The target is CqsS, a CAI-1 autoinducer sensor kinase/phosphatase from an unclassified Flavobacterium.

Target sequence: MDNEAVVDCGVEKRQINTTNNILPDVYDLGGKTILVVEDNSINQMVIKMITKKWLNTTVIYANNGQEGIEVIKTNKIDIVLMDLQMPVMDGYGATQAIRSGAAGLENVAIPIIAVTADVMEVTKKQIEQIGMNNYISKPIKKQELYEMVKELVF

Starting nanobody, numbered sequentially along the chain: EVQLLESGGGEVQPGGSLRLSCAASGFTLDEYIMSWYRQAPGKQREWVSHIYNKKYIDYAESVKGRFTISRDNAKNTLYLQMSSLRAEDTAVYYCARLVRLKDRFTLVWGQGTLVTVKP

Predicted complex (target, then binder):
Amino acid sequence: MDNEAVVDCGVEKRQINTTNNILPDVYDLGGKTILVVEDNSINQMVIKMITKKWLNTTVIYANNGQEGIEVIKTNKIDIVLMDLQMPVMDGYGATQAIRSGAAGLENVAIPIIAVTADVMEVTKKQIEQIGMNNYISKPIKKQELYEMVKELVF
Amino acid sequence: EVQLLESGGGEVQPGGSLRLSCAASGFTLDEYIMSWYRQAPGKQREWVSHIYNKKYIDYAESVKGRFTISRDNAKNTLYLQMSSLRAEDTAVYYCARLVRLKDRFTLVWGQGTLVTVKP
């Protein structure tokens, strides 16, 4: 038996403390609104099922980048989940529109998480360069999505 | 030191044309999201157009088909070619660059150039 509970020696980096084995049964975003920009109805359904029991959470869906821009203009959006490949306007084009102020100067800094099946280094660099805050790989995992959203929103 | 200097504004008749320039120093234009904005007297500053890496170009609906954004990498200069000008296009025009400061994004502005379309 060892009462020294030193698990790691982190420096000035952010760390998610996962030392206990109990996952929260309740997910809660405190009144925040997620915009999901995704053209595939099955992928939208996956996100609906993941967030189904999240408390104080509003989720709005857009079927392409241009629809996403219009939702941002007419709603208060706290974070965007942006699929990268979509018809009409892809996720890169939509991100550029948000960052350039085309969706309103007040929305230039909205957190954007790229949703992608492609995690190659060139894709990660493109995500950063176009102004996305982070990425999550498909298939989306509930705990990972929740923790990333909370970190970017709060 | 990042600097943006707009030029090319002036007075023009309705239906006329002007070309605005934004000379950039301290950075290479094609690596960044670049935008044109305008501010009419007594109104809020509004987005006109943006360009990133020649691949991603878009325009406000009110100027689509009349304005063209472009750049010259050799001169490190952003352009806005304006045609079929209307009285409602009268404004100070600003060039802007997107900047990332740690975990937030903001715009850095030039000083602006005045375009006046005579009534």
């Amino acid at each position: 038996m060892d009462n020294e509970a030193v698990v790691d020696c982190g420096v000035e980096k952010r760390q998610i403390n996962t030392t206990n084995n109990i996952l929260p049964d309740v997910y809660d975003l405190g009144g925040k609104t997620i915009l999901v920009v995704e053209d595939n109805s099955i992928n939208q359904m996956v996100i609906k099922m993941i967030t189904k029991k999240w408390l104080n959470t509003t989720v709005i869906y857009a079927n392409n980048g241009q629809e996403g821009i219009e939702v941002i203009k007419t709603n208060k959006i706290d974070i965007v989940l942006m699929d990268l490949q979509m018809p009409v306007m892809d996720g890169y084009g939509a991100t550029q529109a948000i960052r350039s102020g085309a969706a309103g100067l007040e929305n230039v800094a909205i957190p954007i998480i790229a949703v992608t099946a492609d995690v190659m280094e060139v894709t990660k660099k493109q995500i950063e360069q176009i102004g996305m805050n982070n990425y999550i790989s498909k298939p989306i995992k509930k705990q990972e999505l929740y923790e990333m959203v909370k970190e970017l929103v709060f | 030191e990042v600097q943006l200097l707009e030029s090319g504004g002036g007075e023009v008749q309705p239906g006329g044309s002007l070309r605005l320039s934004c000379a950039a120093s301290g950075f290479t234009l094609d690596e960044y999201i670049m935008s044109w904005y305008r501010q009419a007297p007594g109104k809020q500053r509004e987005w006109v157009s943006h360009i990133y890496n020649k691949k991603y170009i878009d325009y406000a609906e009110s100027v689509k088909g009349r304005f063209t954004i472009s750049r010259d990498n050799a001169k490190n200069t952003l352009y806005l070619q304006m045609s079929s000008l209307r009285a409602e296009d009268t404004a100070v025009y600003y060039c802007a660059r997107l900047v990332r400061l740690k975990d937030r994004f903001t715009l850095v502005w030039g000083q602006g150039t005045l375009v006046t379309v005579k009534p």

All structures and binding effects here are computed predictions, not measurements.

## Round 1: F105L

Can I order F105L without worrying about losing binding? In the binder's CDR3, Phe105 rests against target Arg99 and Gly131.

Prediction: Yes, binding should hold steady. Leucine keeps only the Arg99 contact, while binder Arg100 gains a hydrogen bond to the target's Glu128 backbone, perhaps compensating. Phe105 stays.

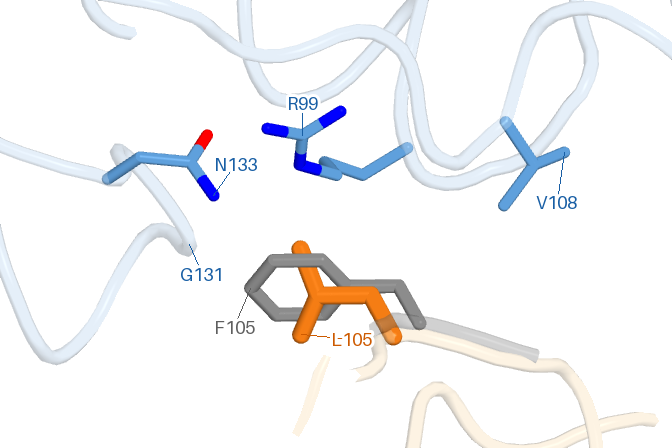
F105L near target Arg99 and Gly131, with the old side chain gray, the new one orange and target residues blue. In every panel, a dashed line is a polar contact in that particular model; the text follows the consensus of the predictions, so the two can differ.

## Round 2: Y52G

Is Y52G an upgrade? Tyr52, in CDR2, lies against target Gln96 and Ile130.

Prediction: Yes, an upgrade. Glycine only grazes Gln96, but binder Tyr56 now reaches target Asp90, and binder Arg100 bonds to the target's Glu128 backbone. Removing the ring may let the loop settle differently. This becomes the working design.

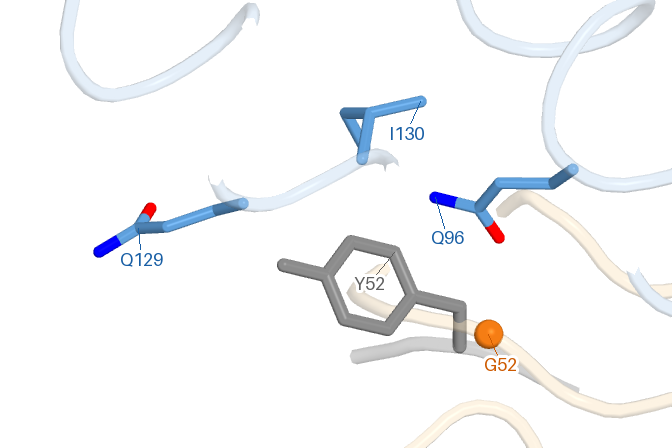
Y52G beside target Gln96, Gln129 and Ile130.

## Round 3: N53L

Should N53L be avoided? CDR2's Asn53 hydrogen-bonds to target Gln96.

Prediction: No, it should boost binding. Leucine bonds to Gln96 through its backbone and adds packing against target Gln129 and Ile130, probably covering nonpolar surface on that helix. The swap is kept.

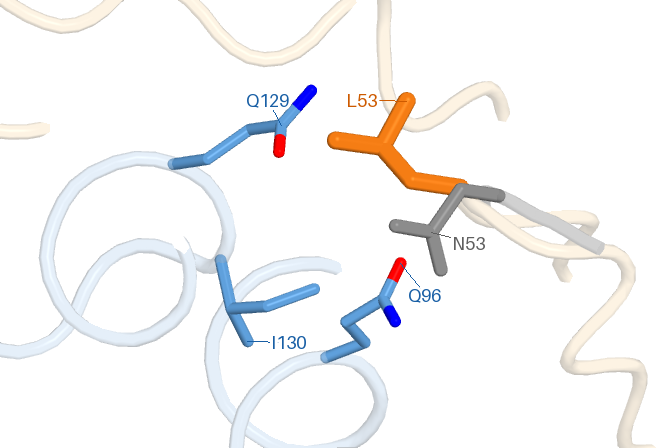
N53L beside target Gln96, Gln129 and Ile130.

## Round 4: L53N, D103Q, F105M

Can I order L53N, D103Q and F105M without risking binding? Leu53 contacts target Gln96, Gln129 and Ile130. In CDR3, Asp103 hydrogen-bonds to target Asn133, and Phe105 touches target Arg99, Ala109 and Gly131.

Prediction: No, binding likely drops sharply. Asn53 loses the helix packing, Met105 loses Ala109, and Gln103 holds Asn133 through its own backbone. Undoing the previous gain probably contributes, though the three effects can't be separated.

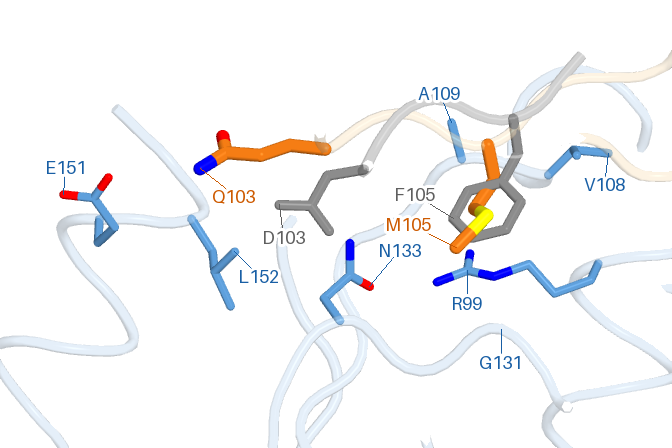
F105M and D103Q near target Arg99, Ala109, Gly131 and Asn133.

## Round 5: L53G

Is L53G an upgrade? Leu53's side chain covers target Gln129 and Ile130, and its backbone bonds to target Gln96.

Prediction: No, a large downgrade. Glycine gives up both the packing and the bond, and its flexibility may loosen the loop. Leu53 stays.

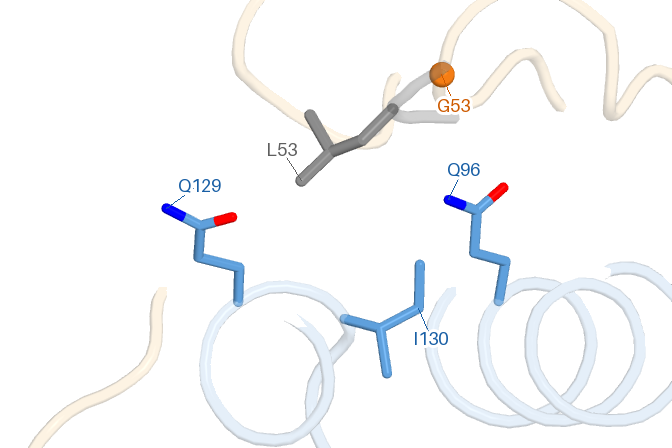
L53G beside target Gln96, Gln129 and Ile130.

## Round 6: Y56W

Should Y56W be avoided? CDR2's Tyr56 hydrogen-bonds to target Asp90 and lies along target Tyr92, Gly93 and Gln96.

Prediction: Yes, binding is expected to drop. Tryptophan loses the Asp90 bond and Tyr92 contact, and binder Trp47 loses its bond to target Ser100. The larger ring may fit poorly here.

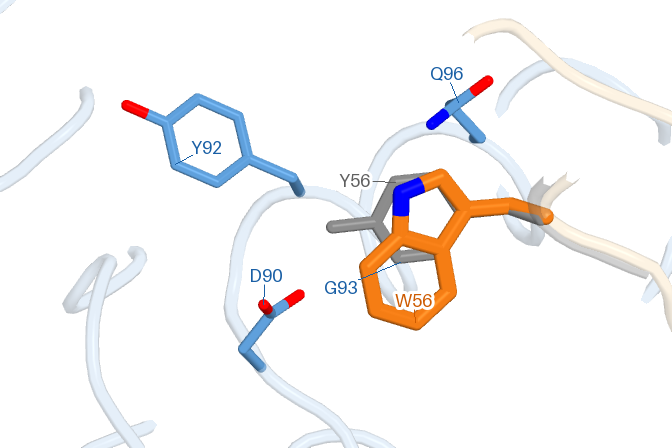
Y56W among target Asp90, Tyr92, Gly93 and Gln96.

## Round 7: I33S

Can I order I33S and expect to keep binding? Ile33, in CDR1, sits against target Gln96 and Ser100.

Prediction: No, binding likely falls steeply. Serine hydrogen-bonds to Gln96, but the packing disappears, along with bonds from binder Trp47 and His50 to Ser100 and from binder Tyr56 to target Asp90. Isoleucine's nonpolar bulk may brace the surrounding interface.

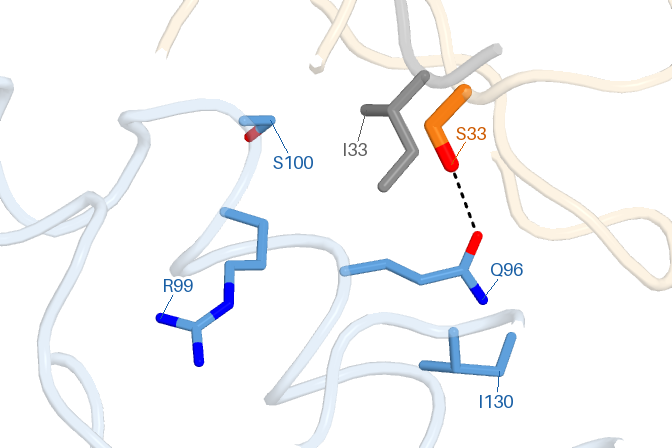
I33S near target Gln96 and Ser100.

## Round 8: L53G, K54G, F105Y

Is combining L53G, K54G and F105Y an upgrade? Leu53 covers target Gln129 and Ile130, its neighbor Lys54 brushes target Gln126, and Phe105 meets target Arg99, Ala109 and Gly131.

Prediction: No, a large downgrade. Tyr105 adds hydrogen bonds to the target backbone at Gly131 and Met132, but neither glycine supplies packing. L53G was costly alone, making it the likeliest culprit.

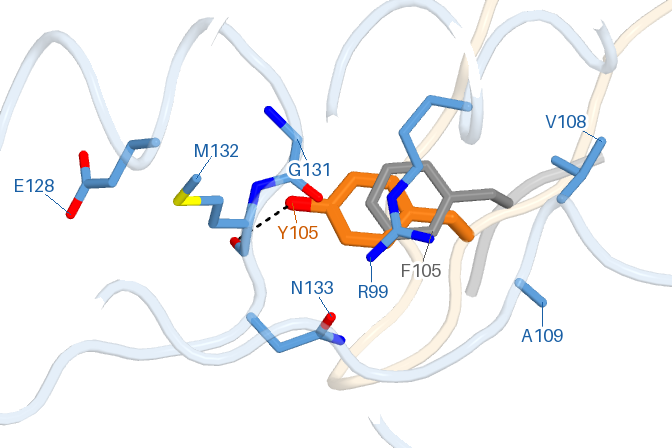
F105Y near target Arg99, Gly131, Met132 and Asn133.

## Round 9: L29V, D103G

Should L29V with D103G be avoided? CDR1's Leu29 makes no lasting target contact, while Asp103 hydrogen-bonds to target Asn133.

Prediction: Not necessarily; the pair looks neutral. Neither new residue engages the target, and binder Lys54 settles against target Gln126. The Asn133 bond seems dispensable. The working design is unchanged.

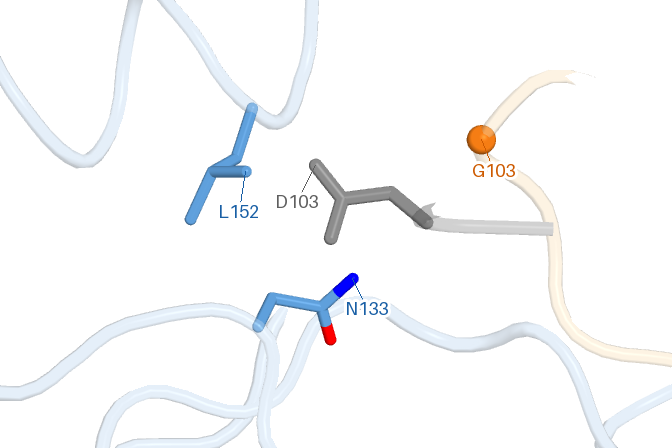
D103G near target Asn133 and Leu152.

## Round 10: S35N, F105L

Can I order S35N with F105L without losing binding? CDR1's Ser35 skims target Ser100, and Phe105 touches target Arg99, Ala109 and Gly131.

Prediction: No, binding likely drops sharply. Asn35 presses against Ser100 and hydrogen-bonds to it, binder Trp47 loses its own bond there, and Leu105 retains only Arg99. Since F105L was neutral in the starting design, crowding at position 35 is plausible but unproven.

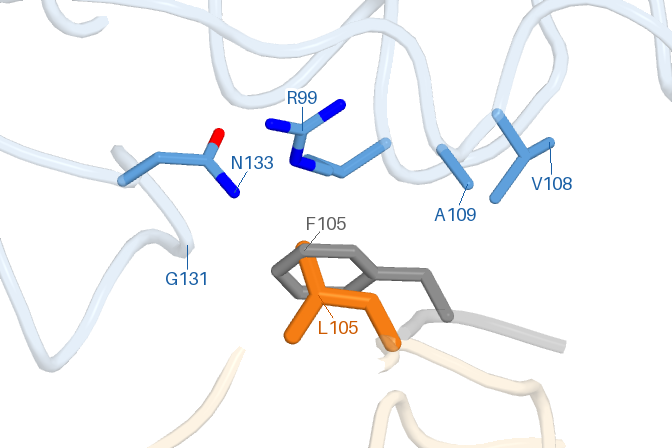
F105L near target Arg99, Ala109 and Gly131.

## Round 11: L98R

Is L98R an upgrade? CDR3's Leu98 leans on target Arg99.

Prediction: No, a large downgrade. No reliable bound arrangement emerges, so contacts can't explain the result. Placing one positive charge against another may be the problem.

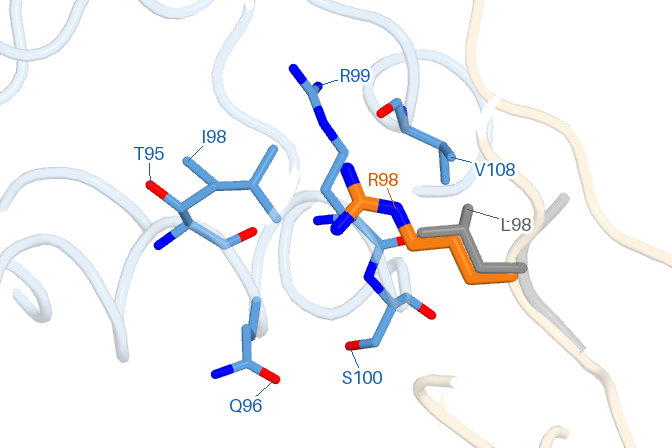
L98R laid onto the earlier design's pose, near target Arg99 and Ser100.

## Round 12: H50A, K54L

Should H50A with K54L be avoided? In CDR2, His50 touches target Ala97 and hydrogen-bonds to target Ser100, while Lys54 hardly reaches target Gln126.

Prediction: No, the pair should boost binding. Ala50 gives up the bond, but Leu54 nestles against target Tyr92 and Ile130, and binder Tyr56 trades target Asp90 and Tyr92 for Ala97. The new hydrophobic packing may outweigh the losses, though neither swap is tested alone. Both join the working design.

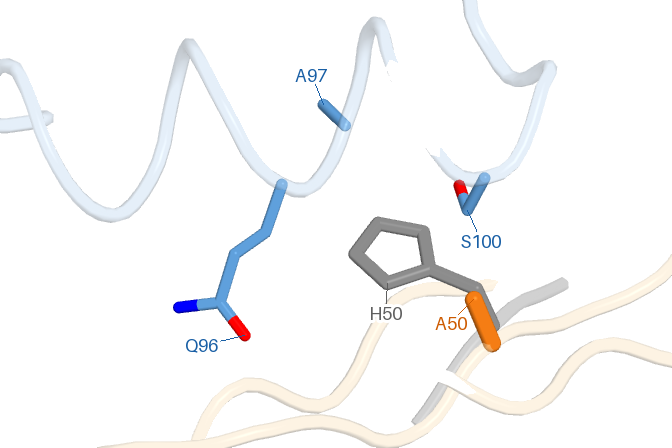
H50A beside target Gln96, Ala97 and Ser100.

## Round 13: L53P, D58Q, D103G

Can I order L53P, D58Q and D103G without sacrificing binding? Leu53 contacts target Gln96, Gln129 and Ile130. CDR2's Asp58 has no steady target partner, and Asp103 now only grazes target Asn133 and Leu152.

Prediction: Yes, binding should improve. Gln58 hydrogen-bonds to the target's Gln96 and Gly93 backbone and touches its Ala97. Pro53 keeps Gln129, binder Ile33 picks up Ile130, and Gly103 makes no lasting contact. Glutamine's reach and proline's rigidity could both help. All three swaps carry forward.

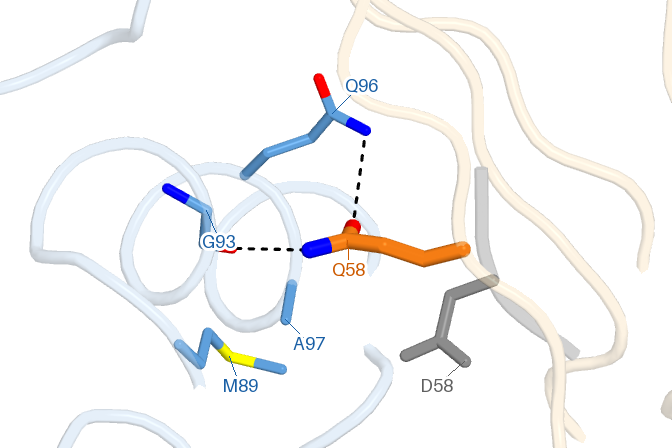
D58Q near target Met89, Gly93, Gln96 and Ala97.

## Round 14: S35H, L98V, R104P

Is combining S35H, L98V and R104P an upgrade? Ser35 skims target Ser100, Leu98 meets target Arg99, and CDR3's Arg104 rests on target Ala109.

Prediction: No, a large downgrade. The modelled complex is too uncertain to read. Crowding from histidine, valine's shorter reach or a proline kink could each contribute.

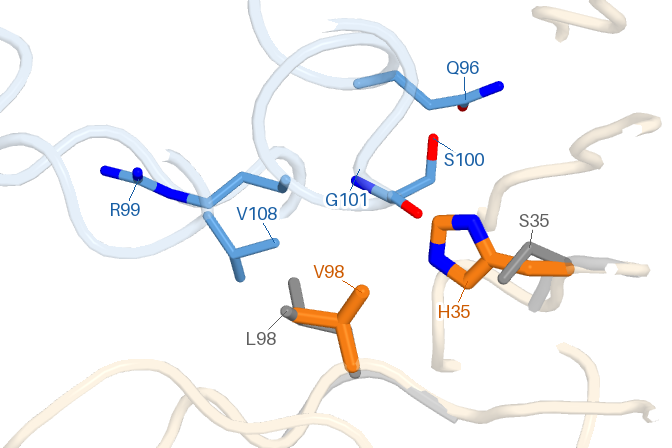
S35H and L98V laid onto the earlier design's pose, near target Arg99 and Ser100.

## Round 15: F105Y

Should F105Y be avoided? Phe105 currently lies against target Arg99 and Gly131.

Prediction: Not necessarily; it should be neutral. Tyrosine keeps both contacts, and its hydroxyl appears to add nothing here. Phe105 stays.

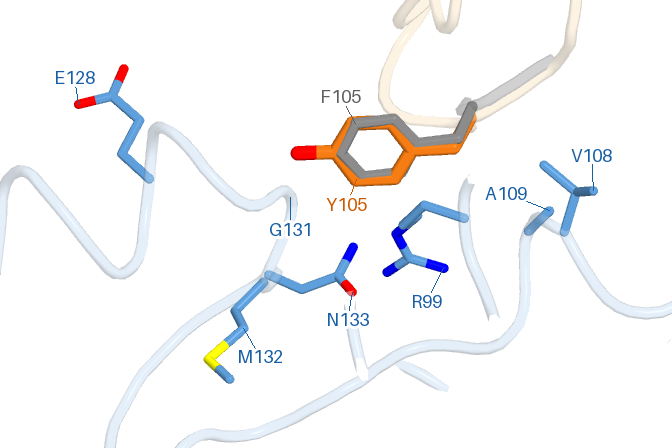
F105Y near target Arg99 and Gly131.

## Round 16: Y56T

Can I order Y56T without worrying about binding? Tyr56 touches target Asp90, Tyr92 and Gly93, hydrogen-bonding to Asp90 and, through its backbone, to target Gln96.

Prediction: Yes, binding should hold steady. Threonine keeps only the backbone bond, suggesting that the ring is dispensable in this design. Tyr56 stays.

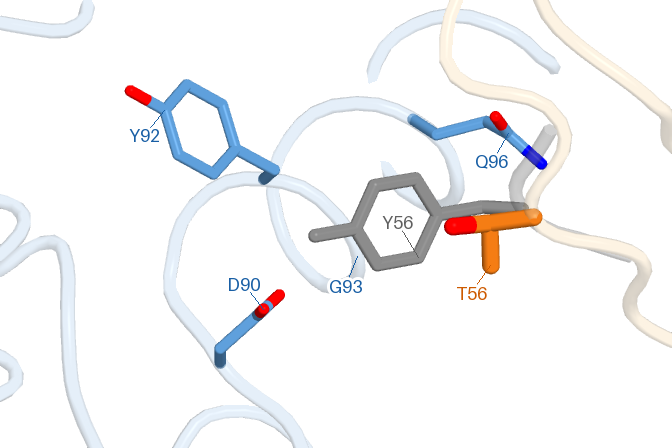
Y56T among target Asp90, Tyr92, Gly93 and Gln96.

## What the target wants

The best design comes from round 13 and is predicted to bind far better than the start, with a confidently modelled interface. It carries H50A, Y52G, N53P, K54L, D58Q and D103G.

Final sequence: EVQLLESGGGEVQPGGSLRLSCAASGFTLDEYIMSWYRQAPGKQREWVSAIGPLKYIQYAESVKGRFTISRDNAKNTLYLQMSSLRAEDTAVYYCARLVRLKGRFTLVWGQGTLVTVKP

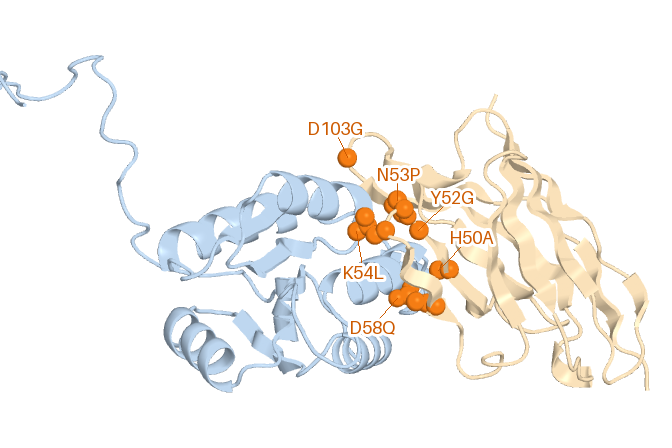
The final complex, with the target pale blue, the binder pale orange and side chains that differ from the start as orange spheres.

The predictions favor nonpolar packing along the target helix bearing Gln96, Arg99 and Ser100. Binder Ile33 and Leu98 supply it, flanked by framework Tyr37, Trp47 and Trp109. In CDR2, they favor glycine at 52 and a side chain at 53, leucine or proline, that reaches target Gln129. Small Ala50, hydrophobic Leu54 and hydrogen-bonding Gln58 also appear in the best binder, though like Pro53 they are tested only in combinations.

Binder positions 56, 103 and 105 look more forgiving, accepting threonine, glycine, and leucine or tyrosine, respectively. The predictions argue against serine at 33, glycine at 53, tryptophan at 56, arginine at 98 and, less certainly, larger residues at 35. Several designs gain a hydrogen bond and still fare far worse, so check what packing a new bond costs.